The chemical problem at this site is a mixed one. The target, a protein-disulfide reductase from Paramecium, offers a surface on which greasy side chains (P40, P41, M48, A130, M131 and Y132) sit among positive ones (R43, R126 and K135), with one acid, D127, and the polar Q44 and N138 close by. P40 and P41 lie within a CPPC motif, the redox-active signature of thioredoxin-like proteins. A binder therefore has to cover hydrophobic ground while placing its charges opposite the right partners. The binder studied was a 64-residue minibinder that meets the target with a short N-terminal loop and two helices. Every structure and every change in binding described here was computed by a model, and none was measured.

Target sequence: MKNFSQFLSETLQEGNEIKTKPDFSKYQFWGLYFSASWCPPCRQFTGMLTNFYDEIRKSKTFEIVLVTHDENERDFIKYYQKMPWLAIPWTEKMAISQLTRICRPQTIPHLCIFDQEGNYVTCGARDDIAMYGMKAWNHWEDIAEERKKYRQK

Starting binder sequence: QLSVAERVDYFYNYFKYQKEQAEEEGPEDRIYYISYTLYILFKIVKRLNSSERKEFFKLLFEKL

Folding the sequences together gives this model.
Amino acid sequence: MKNFSQFLSETLQEGNEIKTKPDFSKYQFWGLYFSASWCPPCRQFTGMLTNFYDEIRKSKTFEIVLVTHDENERDFIKYYQKMPWLAIPWTEKMAISQLTRICRPQTIPHLCIFDQEGNYVTCGARDDIAMYGMKAWNHWEDIAEERKKYRQK
Amino acid sequence: QLSVAERVDYFYNYFKYQKEQAEEEGPEDRIYYISYTLYILFKIVKRLNSSERKEFFKLLFEKL
């Protein structure tokens, strides 16, 4: 019940290809990114998130899955082309809807972080990256450790 | 954790990035960048005690 990777579709998009979803337990952290091309703050944050993603992956195991809030497939395809990470395929509308309902983003852009076991870490990652830059990673490690201690009680 | 000086450096670089992005947008979209930048500033300051807040703004204004 705690493994959020089970709510992903069985296949994910990587660039122009549809592939079986990877084993998310191989990533120290991974994220669900709720975004849409019609949203100016989303377009700006995508650039910032791309810089973070490219830099952190030089030394850490990190992956992001886009959960599109675009209103049509053409807009989704055009927007996703700018992103280096994975996406829920456009046709997987049930997965998109379920993830949106579970994570309940009040606004977009919205980024949630999960650990190797698929346990929730935070949905404040947009703010974390803005406030801490690359040190957002260390902040997530602190949160994850505290949550682990709570679960072991 | 981040020192006050490090928090100033991260925020100043973020502010510059937001300013550059806002200048590329039309007037009606710039408010999103301004509003969010102010929001992030308040979140940073909220984590600081009174002494740290004085130092933060002193260092920040030296860069502006």

The first candidate changed the starting binder by L2M in the N-terminal loop and Y10N in helix 1. What followed for predicted binding was a large enhancement, and both edits were carried into the template. The starting design had no confidently placed complex, so there were no earlier contacts to compare. In the new model, M2 lay against the target's Y132 and K135, while the N10 side chain hydrogen-bonded to the backbone of A130, M131 and G133 and also touched Y132. A small amide can satisfy exposed backbone polar groups, which may have helped, but the two edits were not separated.

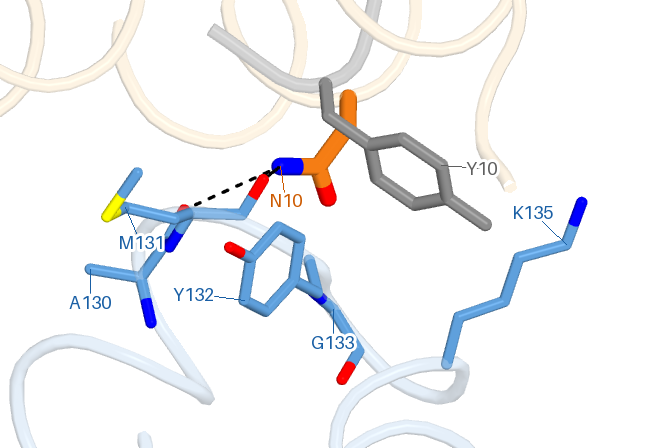
Close-up of Y10N, with the old side chain in gray, the new one in orange and target residues A130, M131, Y132, G133 and K135 in blue. Throughout, dashed lines are the polar contacts of just the one model drawn; the description keeps to bonds found in a majority of the models.

The next candidate carried R7V and N10L, both in helix 1. Per the model, the pair probably lowered affinity for the target, and the template was kept. R7 had made only marginal contact with Y132, and V7 made none that lasted. L10 still rested on Y132 but gave up the hydrogen bonds to the backbone of A130, M131 and G133, since its side chain has no polar group. Elsewhere, the binder's Y17 lost a hydrogen bond to the backbone of M48. The lost polar contacts may explain the decline, though the share of each edit is unknown.

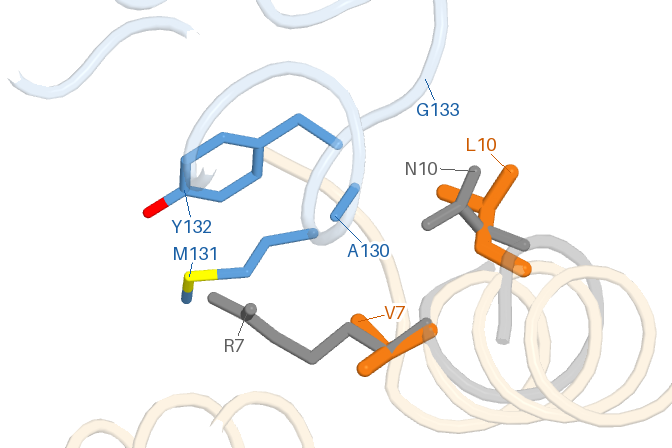
Close-up of N10L and R7V, with target residues A130, M131, Y132 and G133.

Y14F, in the middle of helix 1, was tried alone. Predicted affinity for the Y14F variant went up, and F14 joined the template. The contacts were the same before and after: either ring sat against the target's M48 and A130. The edit removed only a hydroxyl, for which no hydrogen bond to the target had been seen. A plausible reading is that a purely hydrophobic ring suits these two nonpolar neighbors better than one carrying an unpaired polar group.

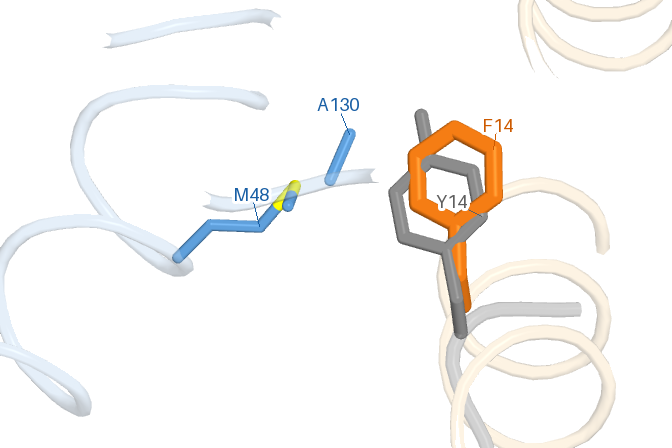
Close-up of Y14F, with target residues M48 and A130.

The template was then changed by A5K and E25D, near the start and the end of helix 1. What followed for predicted binding was no net effect, so neither edit was kept. Position 5 had no steady contact with the target as alanine or as lysine. E25 had formed a salt bridge with the target's R43, and D25 did not, perhaps because its side chain is shorter. Losing that ion pair without a visible penalty suggests that it contributed little, although a small offsetting effect from A5K cannot be excluded.

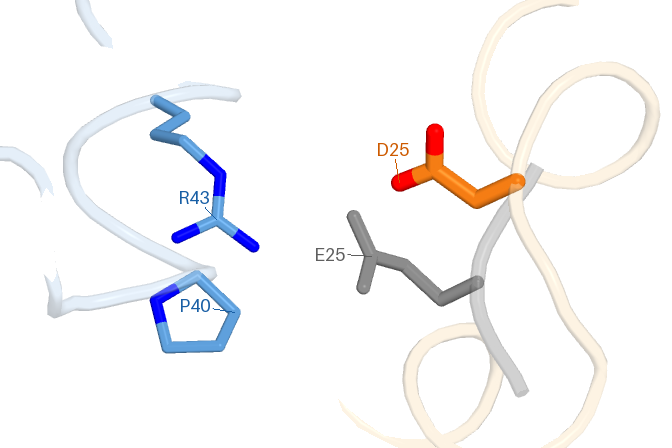
Close-up of E25D, with target residues P40 and R43.

Q21S in helix 1 was paired with Y33F in helix 2. Per the model, the two edits together probably boosted affinity for the target, and both entered the template. Q21 had only touched the target's Q44; S21 touched it and hydrogen-bonded to it as well. Y33 had also rested on Q44, whereas F33 reached P40 and P41 too. E25 gained contact with P40. The less polar ring at position 33 may suit the prolines better, but the benefit belongs to the pair as tested.

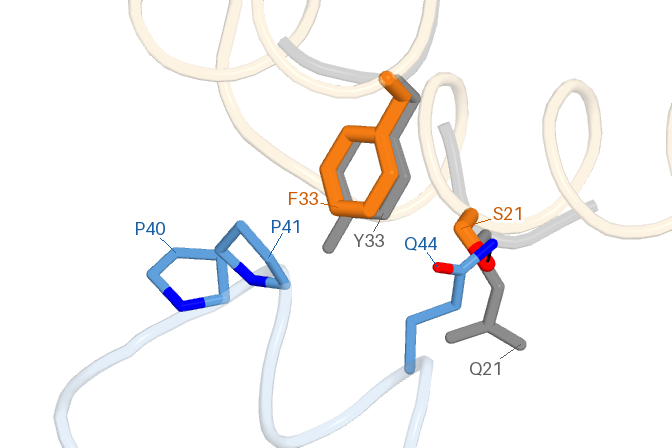
Close-up of Y33F and Q21S, with target residues P40, P41 and Q44.

Two helix 2 positions changed in the next candidate, Y36M and K43W. Predicted affinity for the variant went down by a large margin, and the template stood. In the template, Y36 lay against the target's R126 and hydrogen-bonded to D127, while K43 formed a salt bridge with D127 and covered M131. Neither methionine nor tryptophan can form an ion pair with an acid, so both edits removed polar partners of D127. The variant had no confident pose, so its own contacts cannot be described.

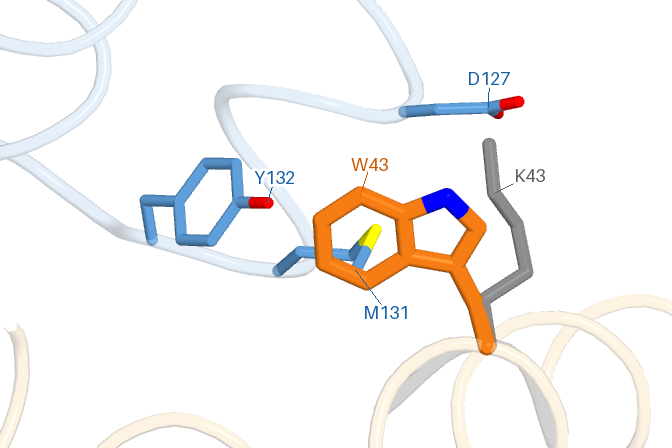
Close-up of K43W, with the variant laid onto the earlier design's pose and target residues D127, M131 and Y132 shown.

The template was next changed by Y39N and K43E, again in helix 2. What followed for predicted binding was a severe impairment, and neither edit was kept. Y39 had both hydrogen-bonded to D127 and lain against it; N39 kept no steady contact. E43 still touched M131 but lost the salt bridge with D127. The binder's R47 gained contact with M131. Placing a second negative charge near D127 is a likely part of the problem, but the loss of the tyrosine came at the same time.

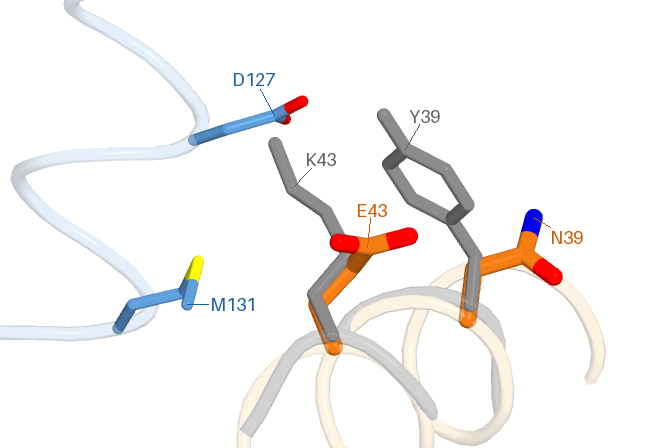
Close-up of K43E and Y39N, with target residues D127 and M131.

The following candidate combined M2H in the loop with K43M in helix 2. Per the model, the pair probably lowered affinity for the target, and the template was unchanged. H2 covered Y132 and also K135, so contact at that end was not lost. M43 kept its hold on M131 but, being uncharged, could not maintain the salt bridge with D127. R47 exchanged a hydrogen bond to Y132 for contact with M131. The missing ion pair may have contributed, though M2H cannot be cleared of blame.

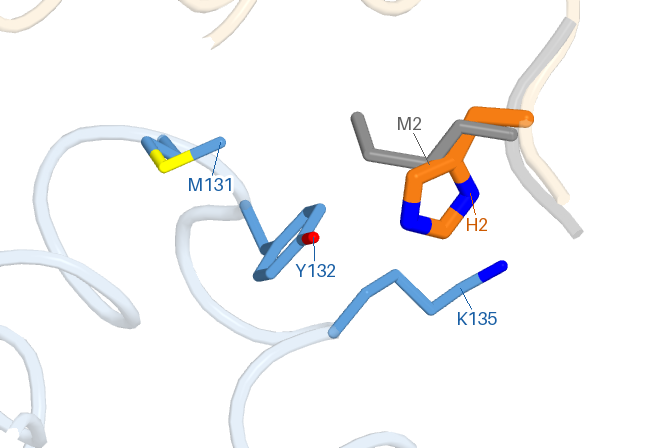
Close-up of M2H, with target residues M131, Y132 and K135.

E6K in helix 1 and Y36E in helix 2 were then tested together. Predicted affinity for the double variant went down steeply, and the template was retained. E6 had formed a salt bridge with the target's K135; K6, with the same charge as K135, had no steady contact. E36 gained a salt bridge with R126 but lost the tyrosine's hydrogen bond to D127. Y17 also gained a hydrogen bond to the backbone of M48. These gains did not make up for the losses, and like charges at K135 and at D127 offer one reasonable explanation.

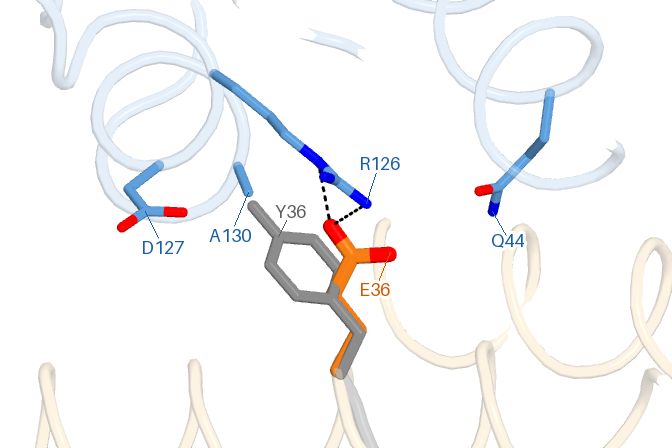
Close-up of Y36E, with target residues Q44, R126, D127 and A130.

The template was changed by E25L, late in helix 1, and I44A in helix 2. What followed for predicted binding was an impairment, and both edits were dropped. E25 had touched P40 and paired with R43, while L25 held neither. I44 had covered M131, which the smaller A44 scarcely reached. N10 gained contact with Y132 and Y36 a hydrogen bond to R126, but R47 lost its hydrogen bond to Y132. Reduced hydrophobic cover over M131 may have mattered, but the pair leaves this open.

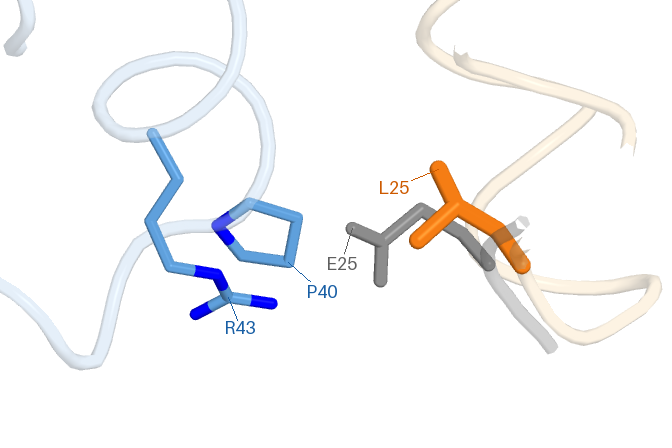
Close-up of E25L, with target residues P40 and R43.

E25N tested position 25 by itself. Per the model, E25N probably did not alter affinity for the target, and E25 remained in the template. Asparagine has no charge to pair with R43, and only faint contact with R43 and P40 survived. That so much contact could go at no predicted cost suggests that this salt bridge, at the end of helix 1, was worth little overall.

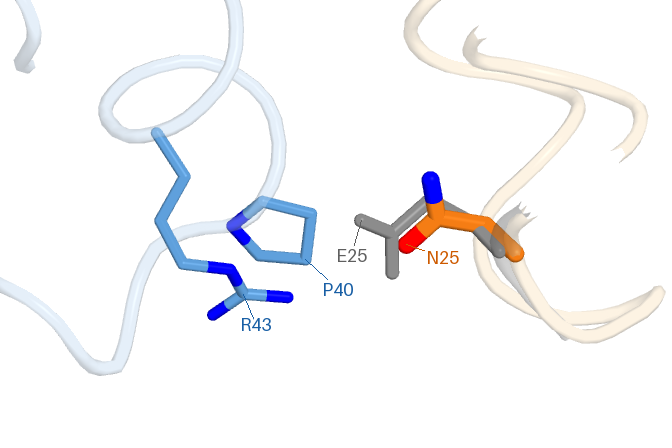
Close-up of E25N, with target residues P40 and R43.

N10I returned to position 10, this time alone. Predicted affinity for the N10I variant stayed the same, and N10 was kept. The asparagine's hydrogen bonds to the backbone of A130, M131 and G133 disappeared, and I10 rested on Y132 instead. Hydrophobic contact with the tyrosine may have compensated for the lost polar contacts. The result also argues against blaming the earlier N10L and R7V decline simply on those hydrogen bonds.

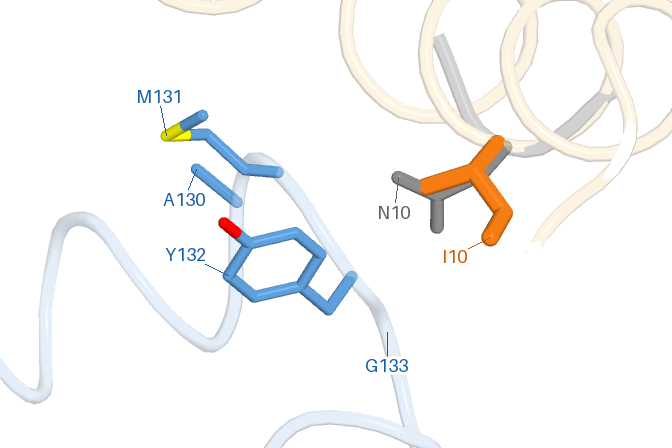
Close-up of N10I, with target residues A130, M131, Y132 and G133.

The template was changed by S21G in helix 1 and K43Q in helix 2. What followed for predicted binding was no net effect, so neither edit was adopted. G21, with no side chain, hardly met Q44, and Q43 touched M131 without the salt bridge to D127. Y17 lost its contacts with Q44 and Y39 no longer lay against D127, while N10 reached Y132, R47 reached M131 and Y17 hydrogen-bonded to N51. These new contacts may have balanced the losses. A neutral polar residue at 43 was thus tolerated in this pairing.

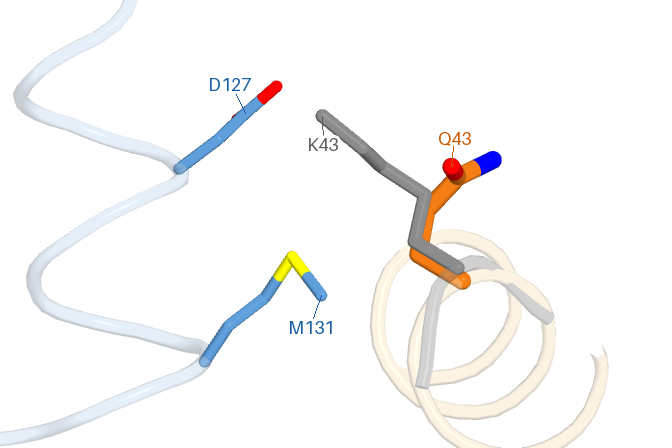
Close-up of K43Q, with target residues D127 and M131.

D29N and R47E, at opposite ends of helix 2's contact surface, came next. Per the model, the pair probably boosted affinity for the target, and both edits entered the template. Position 29 touched P40 before and after. R47 had hydrogen-bonded to Y132; E47 did the same and also lay against the ring. That added contact may account for some of the gain, but the contacts do not show what D29N contributed.

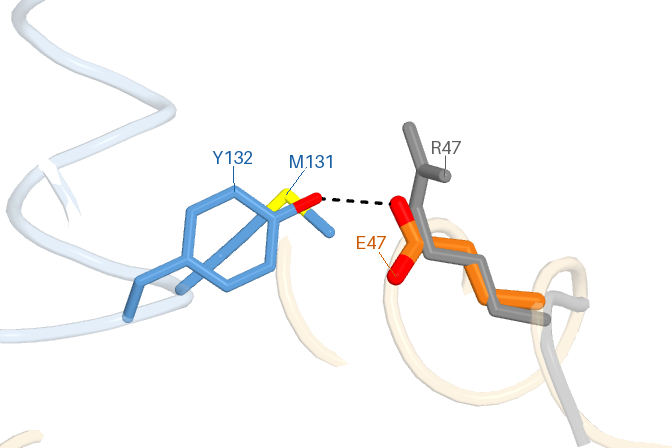
Close-up of R47E, with target residues M131 and Y132.

Y17L replaced a helix 1 tyrosine. Predicted affinity for the Y17L variant stayed the same, and Y17 was kept. The tyrosine had hydrogen-bonded to the backbone of Q44 and rested on Q44 and M48; the leucine only grazed both. The contacts alone would have suggested a loss, and they do not explain why none was predicted.

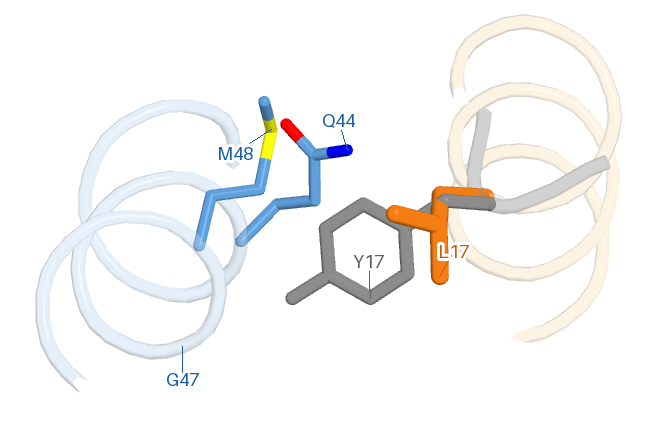
Close-up of Y17L, with target residues Q44, G47 and M48.

The template was changed by F14Y in helix 1 and I44K in helix 2. What followed for predicted binding was a drastic impairment, and the template stood. Y14 still met M48 and A130, and K44 still met M131, even adding a hydrogen bond to its backbone. N10, however, lost its hydrogen bonds to the backbone of A130 and M131. Putting polar groups at two hydrophobic contacts is a likely cost, though the share of each edit is unresolved.

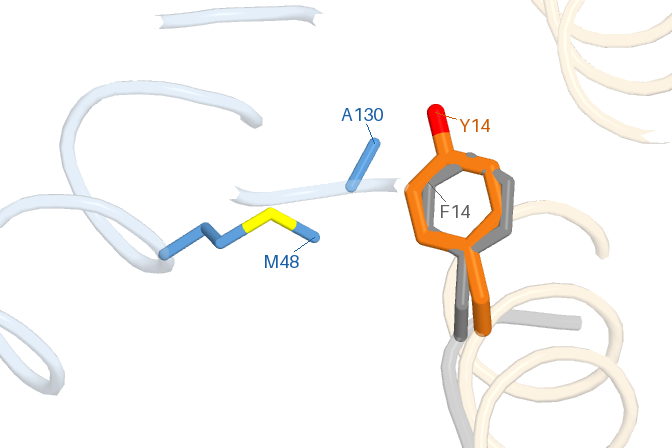
Close-up of F14Y, with target residues M48 and A130.

Q1R changed the first residue of the loop. Per the model, Q1R probably did not alter affinity for the target, and Q1 was retained. Glutamine had only grazed K135 and N138, and arginine grazed K135 alone. With so little contact at either stage, a small effect is unsurprising.

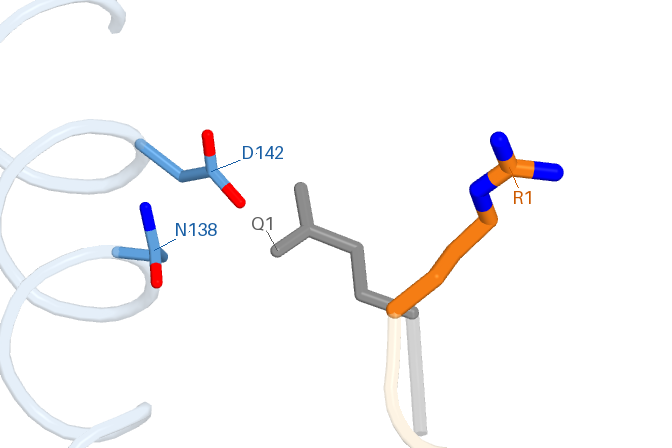
Close-up of Q1R, with target residues N138 and D142.

The best design overall was therefore the template that held D29N and R47E, together with the earlier L2M, Y10N, Y14F, Q21S and Y33F. It was predicted to bind far better than the starting design, through a confidently modeled interface.

Final binder sequence: QMSVAERVDNFYNFFKYQKESAEEEGPENRIYFISYTLYILFKIVKELNSSERKEFFKLLFEKL

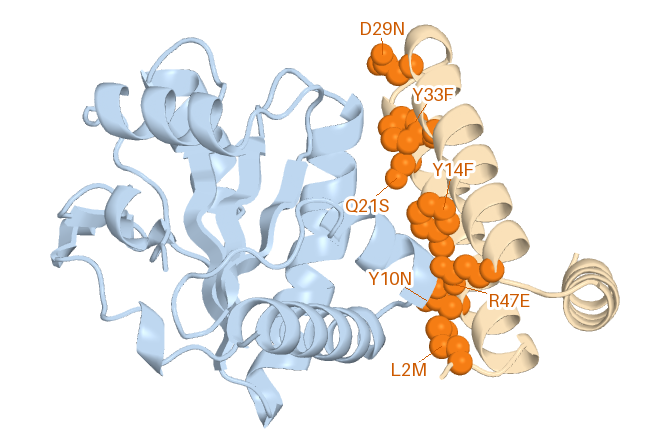
The whole final complex, with the target in pale blue, the binder in pale orange and the side chains that differ from the start as orange spheres.

Taken together, the predictions favor a binder that covers the target's M48, A130 and M131 with hydrophobic side chains and meets D127 with tyrosines and a residue that is not acidic. Position 14 gave the clearest lesson: phenylalanine was preferred to tyrosine against M48 and A130. Isoleucine at 44 suits M131, since alanine and lysine there both appeared in losing pairs, and phenylalanine at 33 suits the prolines P40 and P41, though its gain was shared with Q21S.

Around D127, Y36, Y39 and K43 are best kept. Every replacement of either tyrosine came in a pair that lost heavily. At 43, glutamine was tolerated alongside S21G, whereas tryptophan, glutamate and methionine all occurred in losing pairs; an acid facing D127 is the one to avoid on charge grounds. E6 is a sensible partner for K135, and E47 for Y132, but neither was tested alone.

Other positions were more forgiving. Asparagine and isoleucine were predicted to be equivalent at 10, as were tyrosine and leucine at 17, and glutamate and asparagine at 25. Position 1 was similarly indifferent to Q1R. A visible contact, even a salt bridge, was therefore no guarantee of predicted affinity. The predictions favor protecting the hydrophobic center and the D127 cluster first, and using the forgiving positions for other needs.